The target is PaeR7I, a bacterial type II restriction enzyme. The sequence used here may be a single domain of it: MNGFCRLISELLRANGFTDEHIHIEQKLELPGYFRPTKRWDMVVVFEGRLVAALEFKSMAGSFGNNFNNRAEEAIGTGADMRLALKKGAMGKGAKPWIGWLMLLEDSVESTRTASVKEPHFPVMRDFQQQSIAGRFAVLFRKLVEERYFDSTALLMCTRTAGQTGLYTEPHQDLAMKPFLTSLANHLQQFRRY

The site combines a helical stretch near the target's N-terminus, including L7, E10, L11, R13 and A14, with a later segment that includes Y167, K177 and L180.

Our starting binder is a three-helix miniprotein of 63 residues: MEKDKISEEDAEEIKKLKRELKKLFSTNENVKEQRKVASKLITLLMSLPDKQFQQGVFIRNKV

Computed backbone of the complex, before any changes:
Amino acid sequence: MNGFCRLISELLRANGFTDEHIHIEQKLELPGYFRPTKRWDMVVVFEGRLVAALEFKSMAGSFGNNFNNRAEEAIGTGADMRLALKKGAMGKGAKPWIGWLMLLEDSVESTRTASVKEPHFPVMRDFQQQSIAGRFAVLFRKLVEERYFDSTALLMCTRTAGQTGLYTEPHQDLAMKPFLTSLANHLQQFRRY
Amino acid sequence: MEKDKISEEDAEEIKKLKRELKKLFSTNENVKEQRKVASKLITLLMSLPDKQFQQGVFIRNKV
């Protein structure tokens, strides 16, 4: 994940932000609506205004019980931030860019069709016949559609490639370039020099 | 013919820009130069086909 953090920092510098504004090691707490604070992986603040906040997640190993937990984390993070912003916790009219990037292990377990239990009602059509990777794609698209996040990305890599940043992008709309483009478009509102 | 591999020319330019940016990233007094170098790096990376972009992002400067 350090390589993605570096890349986003380089994009921020291309838009005039410095280490004074870019927080990746400390000062990562932002207020919530349903909880006092949440610690983000990257926070960008300029002249007392929140510019962006980003989460970087990875998931490997056993997948059976973990999709719903990751979905709850993402939904909760998005909902809490959205309401905190609406209630003015980060200033009236604050419009930060909020991003969520996941690196998911590429394995037979993450790519084969996953079973669902439907004892009383069928799952929604988007989730029918999906792998775990497919479920994350559905979730991430819906998080953007419902405006919990401005952009989401789903990258995949095998265990053997995980440390070197060798990854695949199974969904072009959830790829790294669209993610960066979305952020870059937002950053143009803050052009300095 | 697959254009999956980043050219040596692009790889060396990316390494150079990353070194230059790391050297400049120390004070606010260098903001204009940092922005110029970072803009050049980002523009180059974004111009590459997707598989070359990925290679460029993770290129290391260990010499």

All the structures and binding effects we will discuss are computed estimates, with no experiment behind them. Each trial edits the best design so far, which I call the template.

We begin with Q34E, in the binder's second helix, where the glutamine only grazes the target's R13. Introduce Q34E and what you get is a large predicted decline in binding. The variant cannot be placed on the target with confidence. A glutamate near an arginine might suggest a salt bridge, but we have no evidence of one, and the original light contact doesn't explain the loss.

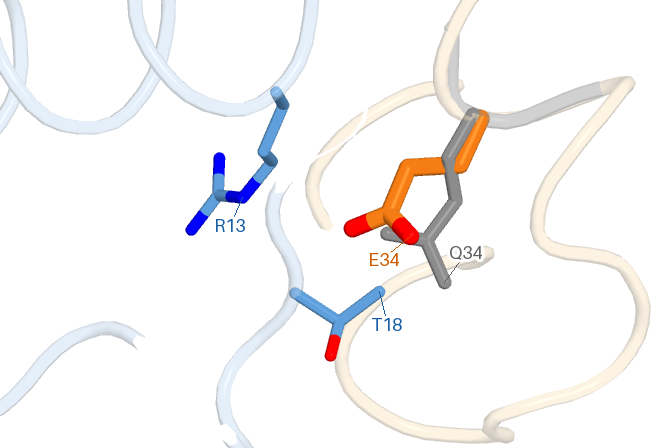
Q34E near the target's R13 and T18, overlaid on the template's pose, with the old side chain gray, the new one orange and target residues blue. Here and below, any dashes link polar atoms that lie close in one sampled model; the text counts only contacts that most of the models share.

Next door is R35H. This binder arginine hydrogen-bonds to the backbone of the target's A14 and Y193 and rests against A14, N15 and G16, although it sits near the like-charged R191. Binding is evaluated for R35H, and the prediction is that it hurts badly. No reliable pose emerges. Histidine is shorter and stiffer, so it probably cannot reach the same backbone groups.

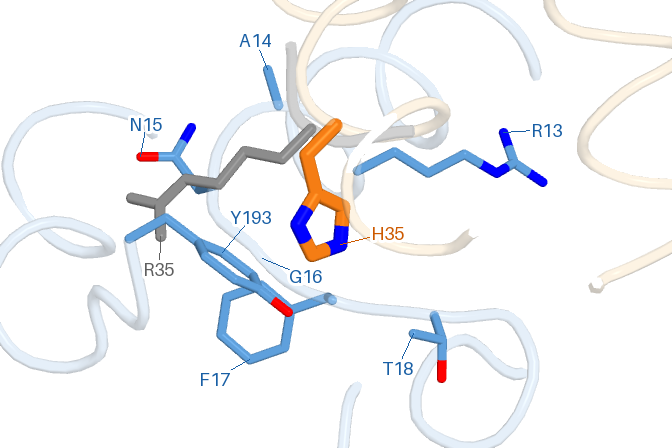
R35H beside target residues R13 through T18 and Y193.

Now take R60M, in the third helix, where the arginine makes only glancing contact with the target's Q163. R60M yields a binder predicted to grip the target far more firmly than the template does. The methionine lies against the target's L7 and E10, and a flexible, nonpolar chain plausibly suits that leucine and the glutamate's carbon stem.

The interface shifts elsewhere too. The binder's K18 gains a salt bridge to E10, I42 reaches A14, and M46 reaches L180. Meanwhile S39 loses its hydrogen bond to the A14 backbone, L41 leaves E10, and F58 leaves G3. The benefit may therefore extend beyond methionine's own contacts. We carry R60M forward in the template.

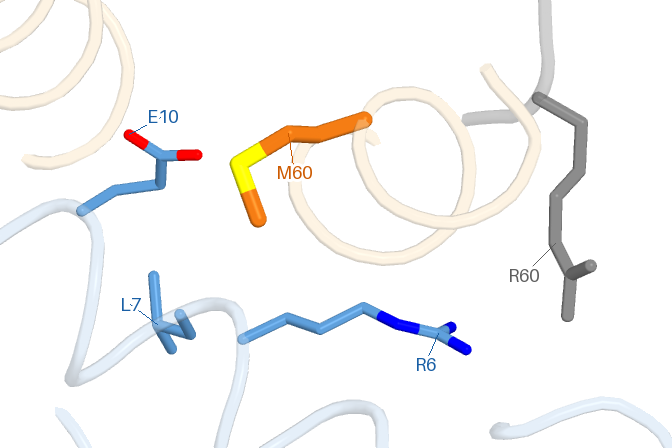
R60M with the target's R6, L7 and E10, the earlier binder overlaid on the new pose.

D10N changes an aspartate in the binder's first helix that has no lasting contact with the target. With the template as the baseline, D10N keeps predicted affinity about level. The asparagine makes no steady contact either, so this charge seems to matter little to the interface. The template keeps D10.

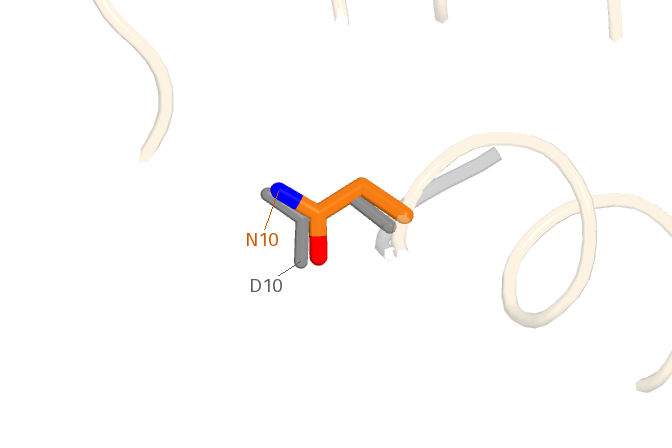
D10N on the binder, with no target residue close enough to draw.

Back in the second helix we try A38G, where the alanine nestles against the target's R13 and A14. Introduce A38G and what you get is a steep drop in predicted binding. The model no longer settles on a trustworthy complex. Glycine removes the methyl group that meets the target and also tends to loosen helices, and either effect could be responsible.

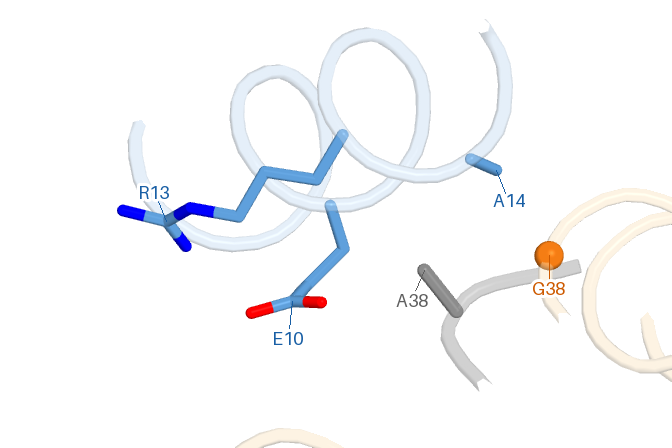
A38G facing the target's E10, R13 and A14.

L48Y falls in the loop between the binder's second and third helices, where the leucine's backbone hydrogen-bonds to the target's K177. Evaluated in the model, L48Y hurts binding severely. The variant's position on the target becomes uncertain. Tyrosine has the same backbone groups, so any effect on that bond would be indirect; perhaps the bulky ring changes how the loop sits.

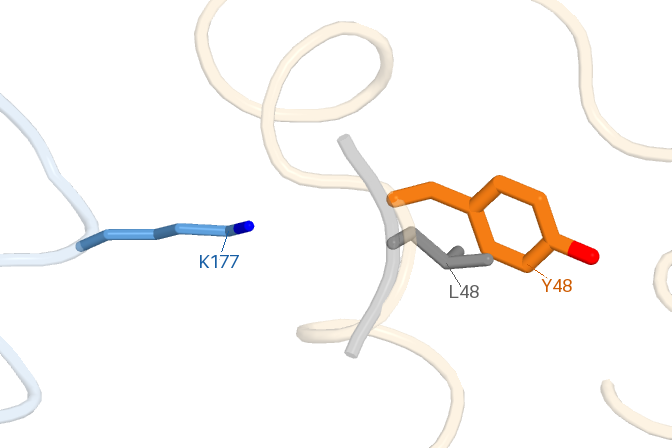
L48Y near the target's K177, overlaid on the template's pose.

In the same loop is P49V, at a proline that just brushes the target's K177. P49V yields a binder expected to hold the target far less firmly than the template. Again we have no dependable pose. So slight a contact hardly accounts for this, but proline restricts the backbone, and it may hold its neighbors L48 and D50 in place for their interactions with K177.

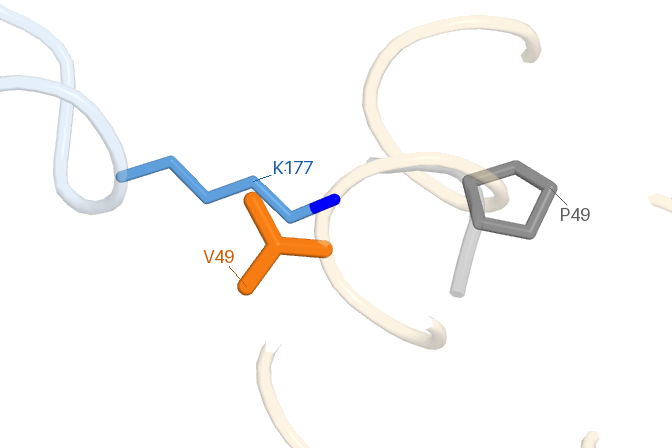
P49V and the target's K177, with the variant superimposed on the template's pose.

I42V takes us to a second-helix isoleucine that sits against the target's E10, L11 and A14. Relative to the template, I42V sharply lowers predicted affinity. Yet valine touches the same residues, and the binder's L41 even regains contact with E10. The contacts alone don't explain the result. Valine is one carbon smaller, so it may fill the space less snugly.

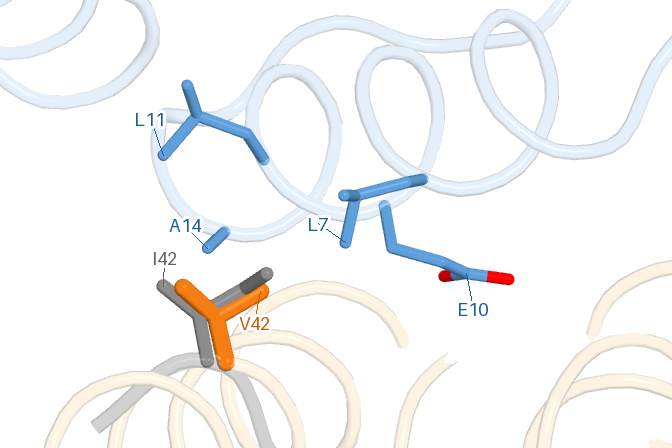
I42V among the target's L7, E10, L11 and A14.

One turn along, consider M46Q. The binder's methionine lies against the target's K177 and L180, and its backbone hydrogen-bonds to K177. Introduce M46Q and what you get is much weaker predicted binding. No convincing arrangement of the complex is found. Glutamine is similar in length, but its polar amide is probably a poor partner for a leucine and the carbon stem of a lysine.

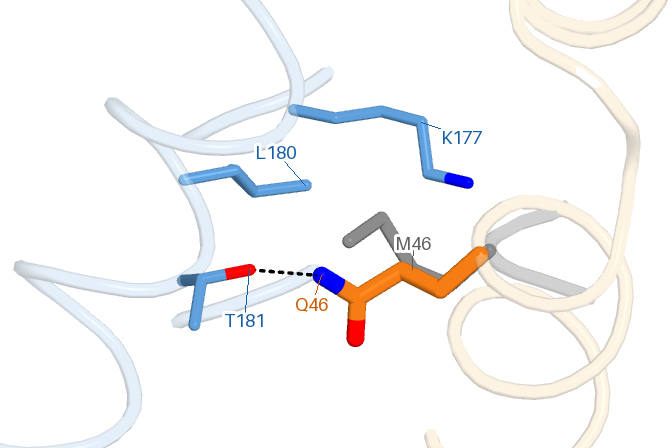
M46Q alongside the target's K177, L180 and T181.

N61Y is near the end of the third helix. In the template, this asparagine hydrogen-bonds to the backbone of the target's G3 and touches G3 and R6. When binding is computed for N61Y, the edit hurts considerably. Tyrosine leans on the target's N2 and G3, without the hydrogen bond or the R6 contact.

Elsewhere, the binder's Q54 trades its hydrogen bond to the Y167 backbone for one to E169, and D50 moves away from E169. L21 meets E10, and S39 bonds to the A14 backbone again. These changes evidently don't compensate, and the ring may simply be too large for asparagine's place.

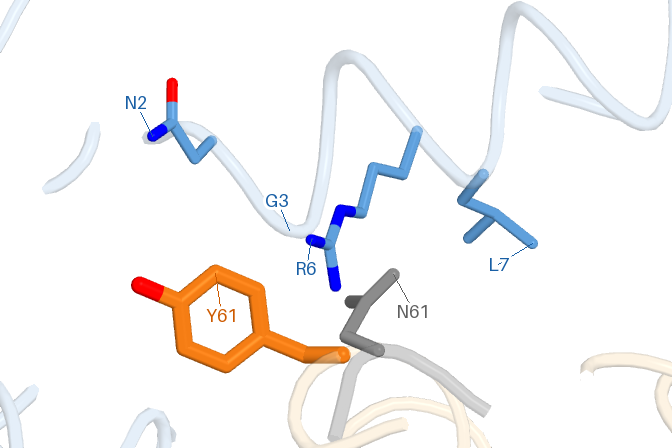
N61Y beside the target's N2, G3, R6 and L7.

We return to the second helix with R35F, replacing the arginine that lies along the target's A14, N15 and G16 and bonds to the A14 and Y193 backbones. R35F yields a binder whose modeled grip is far weaker than the template's. Phenylalanine retains only a contact with Y193, and its side chain cannot form hydrogen bonds. Together with histidine, this suggests that a ring is no substitute for arginine's long, flexible reach, even though it removes the like charge near R191.

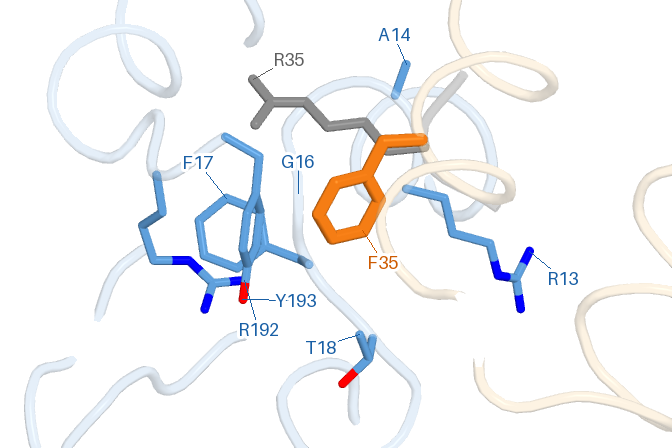
R35F with nearby target residues, including A14, G16, R192 and Y193.

S39A, in the same helix, changes a serine that touches the target's A14. With the template as the baseline, S39A leaves predicted affinity roughly unchanged. Alanine only skims A14. The serine's hydrogen bond had already disappeared with R60M, which may be why its hydroxyl is dispensable. The template keeps S39.

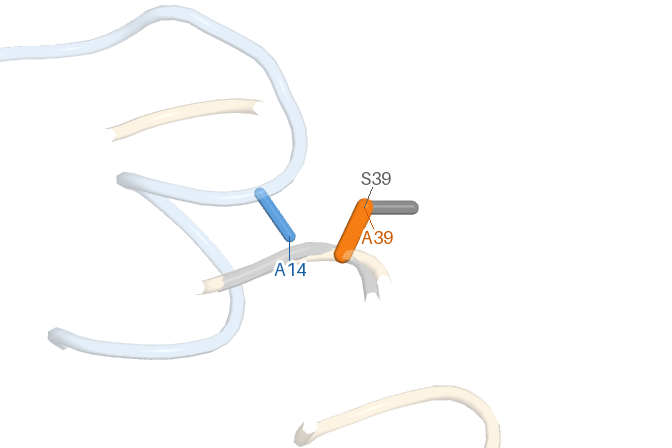
S39A next to the target's A14.

I42Y revisits the binder isoleucine that meets the target's E10, L11 and A14. Introduce I42Y and what you get is a large fall in computed binding. Tyrosine keeps the contact with L11 but loses E10 and A14. Since both the smaller valine and the larger tyrosine fare so poorly, this spot seems to demand a close match in shape.

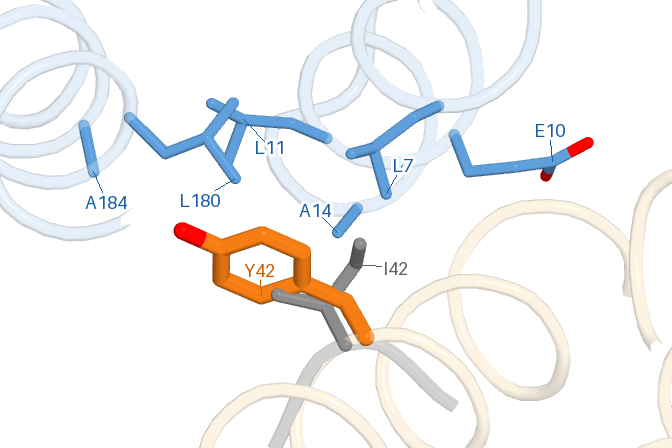
I42Y surrounded by the target's L7, E10, L11, A14, L180 and A184.

With N61Q we lengthen the binder asparagine that bonds to the target's G3 backbone and touches R6. Binding is evaluated for N61Q, which is predicted to hurt a great deal. Glutamine preserves both the hydrogen bond and the contact with G3, but it loses R6, just as tyrosine did. So the bond alone is not enough, and asparagine's compact fit against both residues is probably what counts.

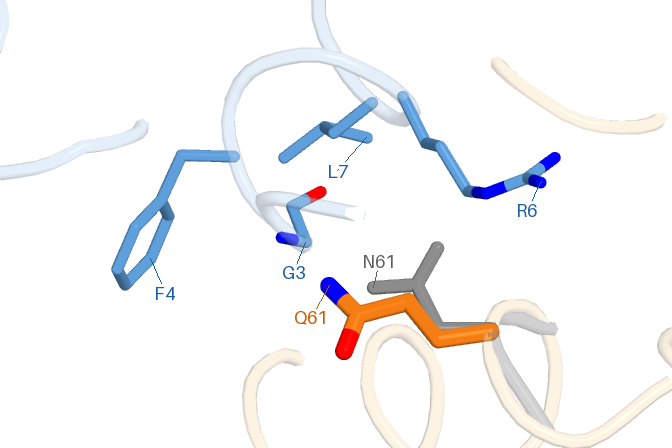
N61Q near the target's G3, F4, R6 and L7.

F25M is in the first helix, where the template's phenylalanine rests against the target's D19. F25M yields a binder predicted to grip the target more firmly than the template. Methionine contacts the target's R13 instead. A flexible, nonpolar chain may lie more comfortably along arginine's carbon stem than an aromatic ring does against a charged aspartate. F25M joins the template.

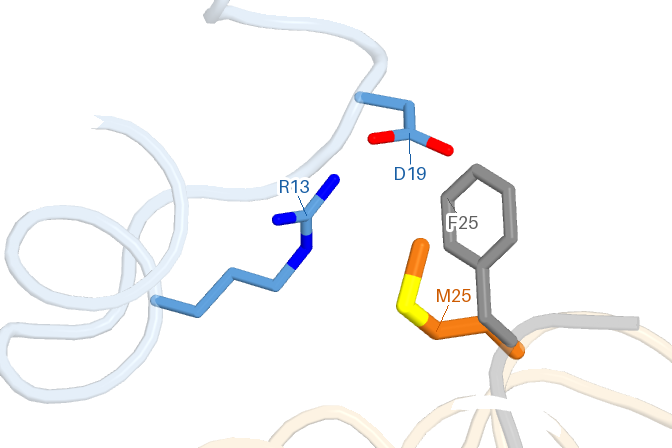
F25M with the target's R13 and D19.

The best design overall is therefore F25M/R60M, with a confidently modeled interface and far better predicted binding than the start. Its sequence is: MEKDKISEEDAEEIKKLKRELKKLMSTNENVKEQRKVASKLITLLMSLPDKQFQQGVFIMNKV

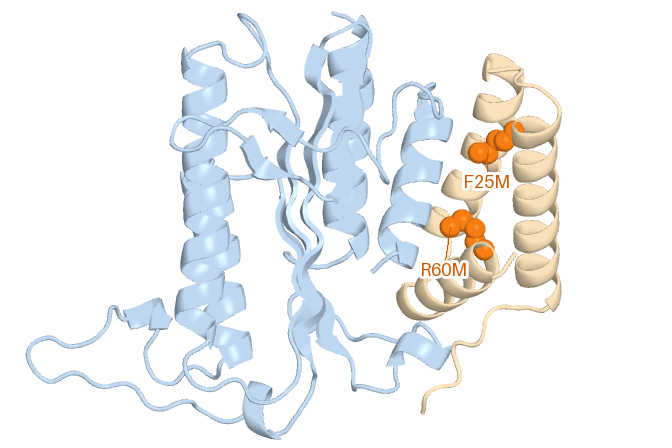
The final complex, with the target pale blue, the binder pale orange and the side chains changed by F25M/R60M shown as orange spheres.

So what does this target want? The predictions favor close, nonpolar contact along its N-terminal helix: methionine at binder position 60 against L7 and E10, methionine at 25 against R13, alanine at 38 against R13 and A14, and isoleucine at 42 against E10, L11 and A14. At either end of that helix they favor particular polar residues, the short N61 by the target's G3 and R6, and the long R35 by its A14 and G16.

Around the target's K177, they favor keeping the binder's nonpolar M46 and its L48 and P49 loop. The binder's K18 and D50 salt bridges and its F53, Q54, V57 and F58 contacts also appear in the final model, though no trial edits them. Binder positions 10 and 39 tolerate the mild changes tried.

The predictions argue against glutamate at binder position 34, rings at 35 or 48, glycine at 38, a smaller or bulkier side chain at 42, a polar amide at 46, valine at 49 and anything larger than asparagine at 61. At this modeled interface, even one carbon more or less can be costly.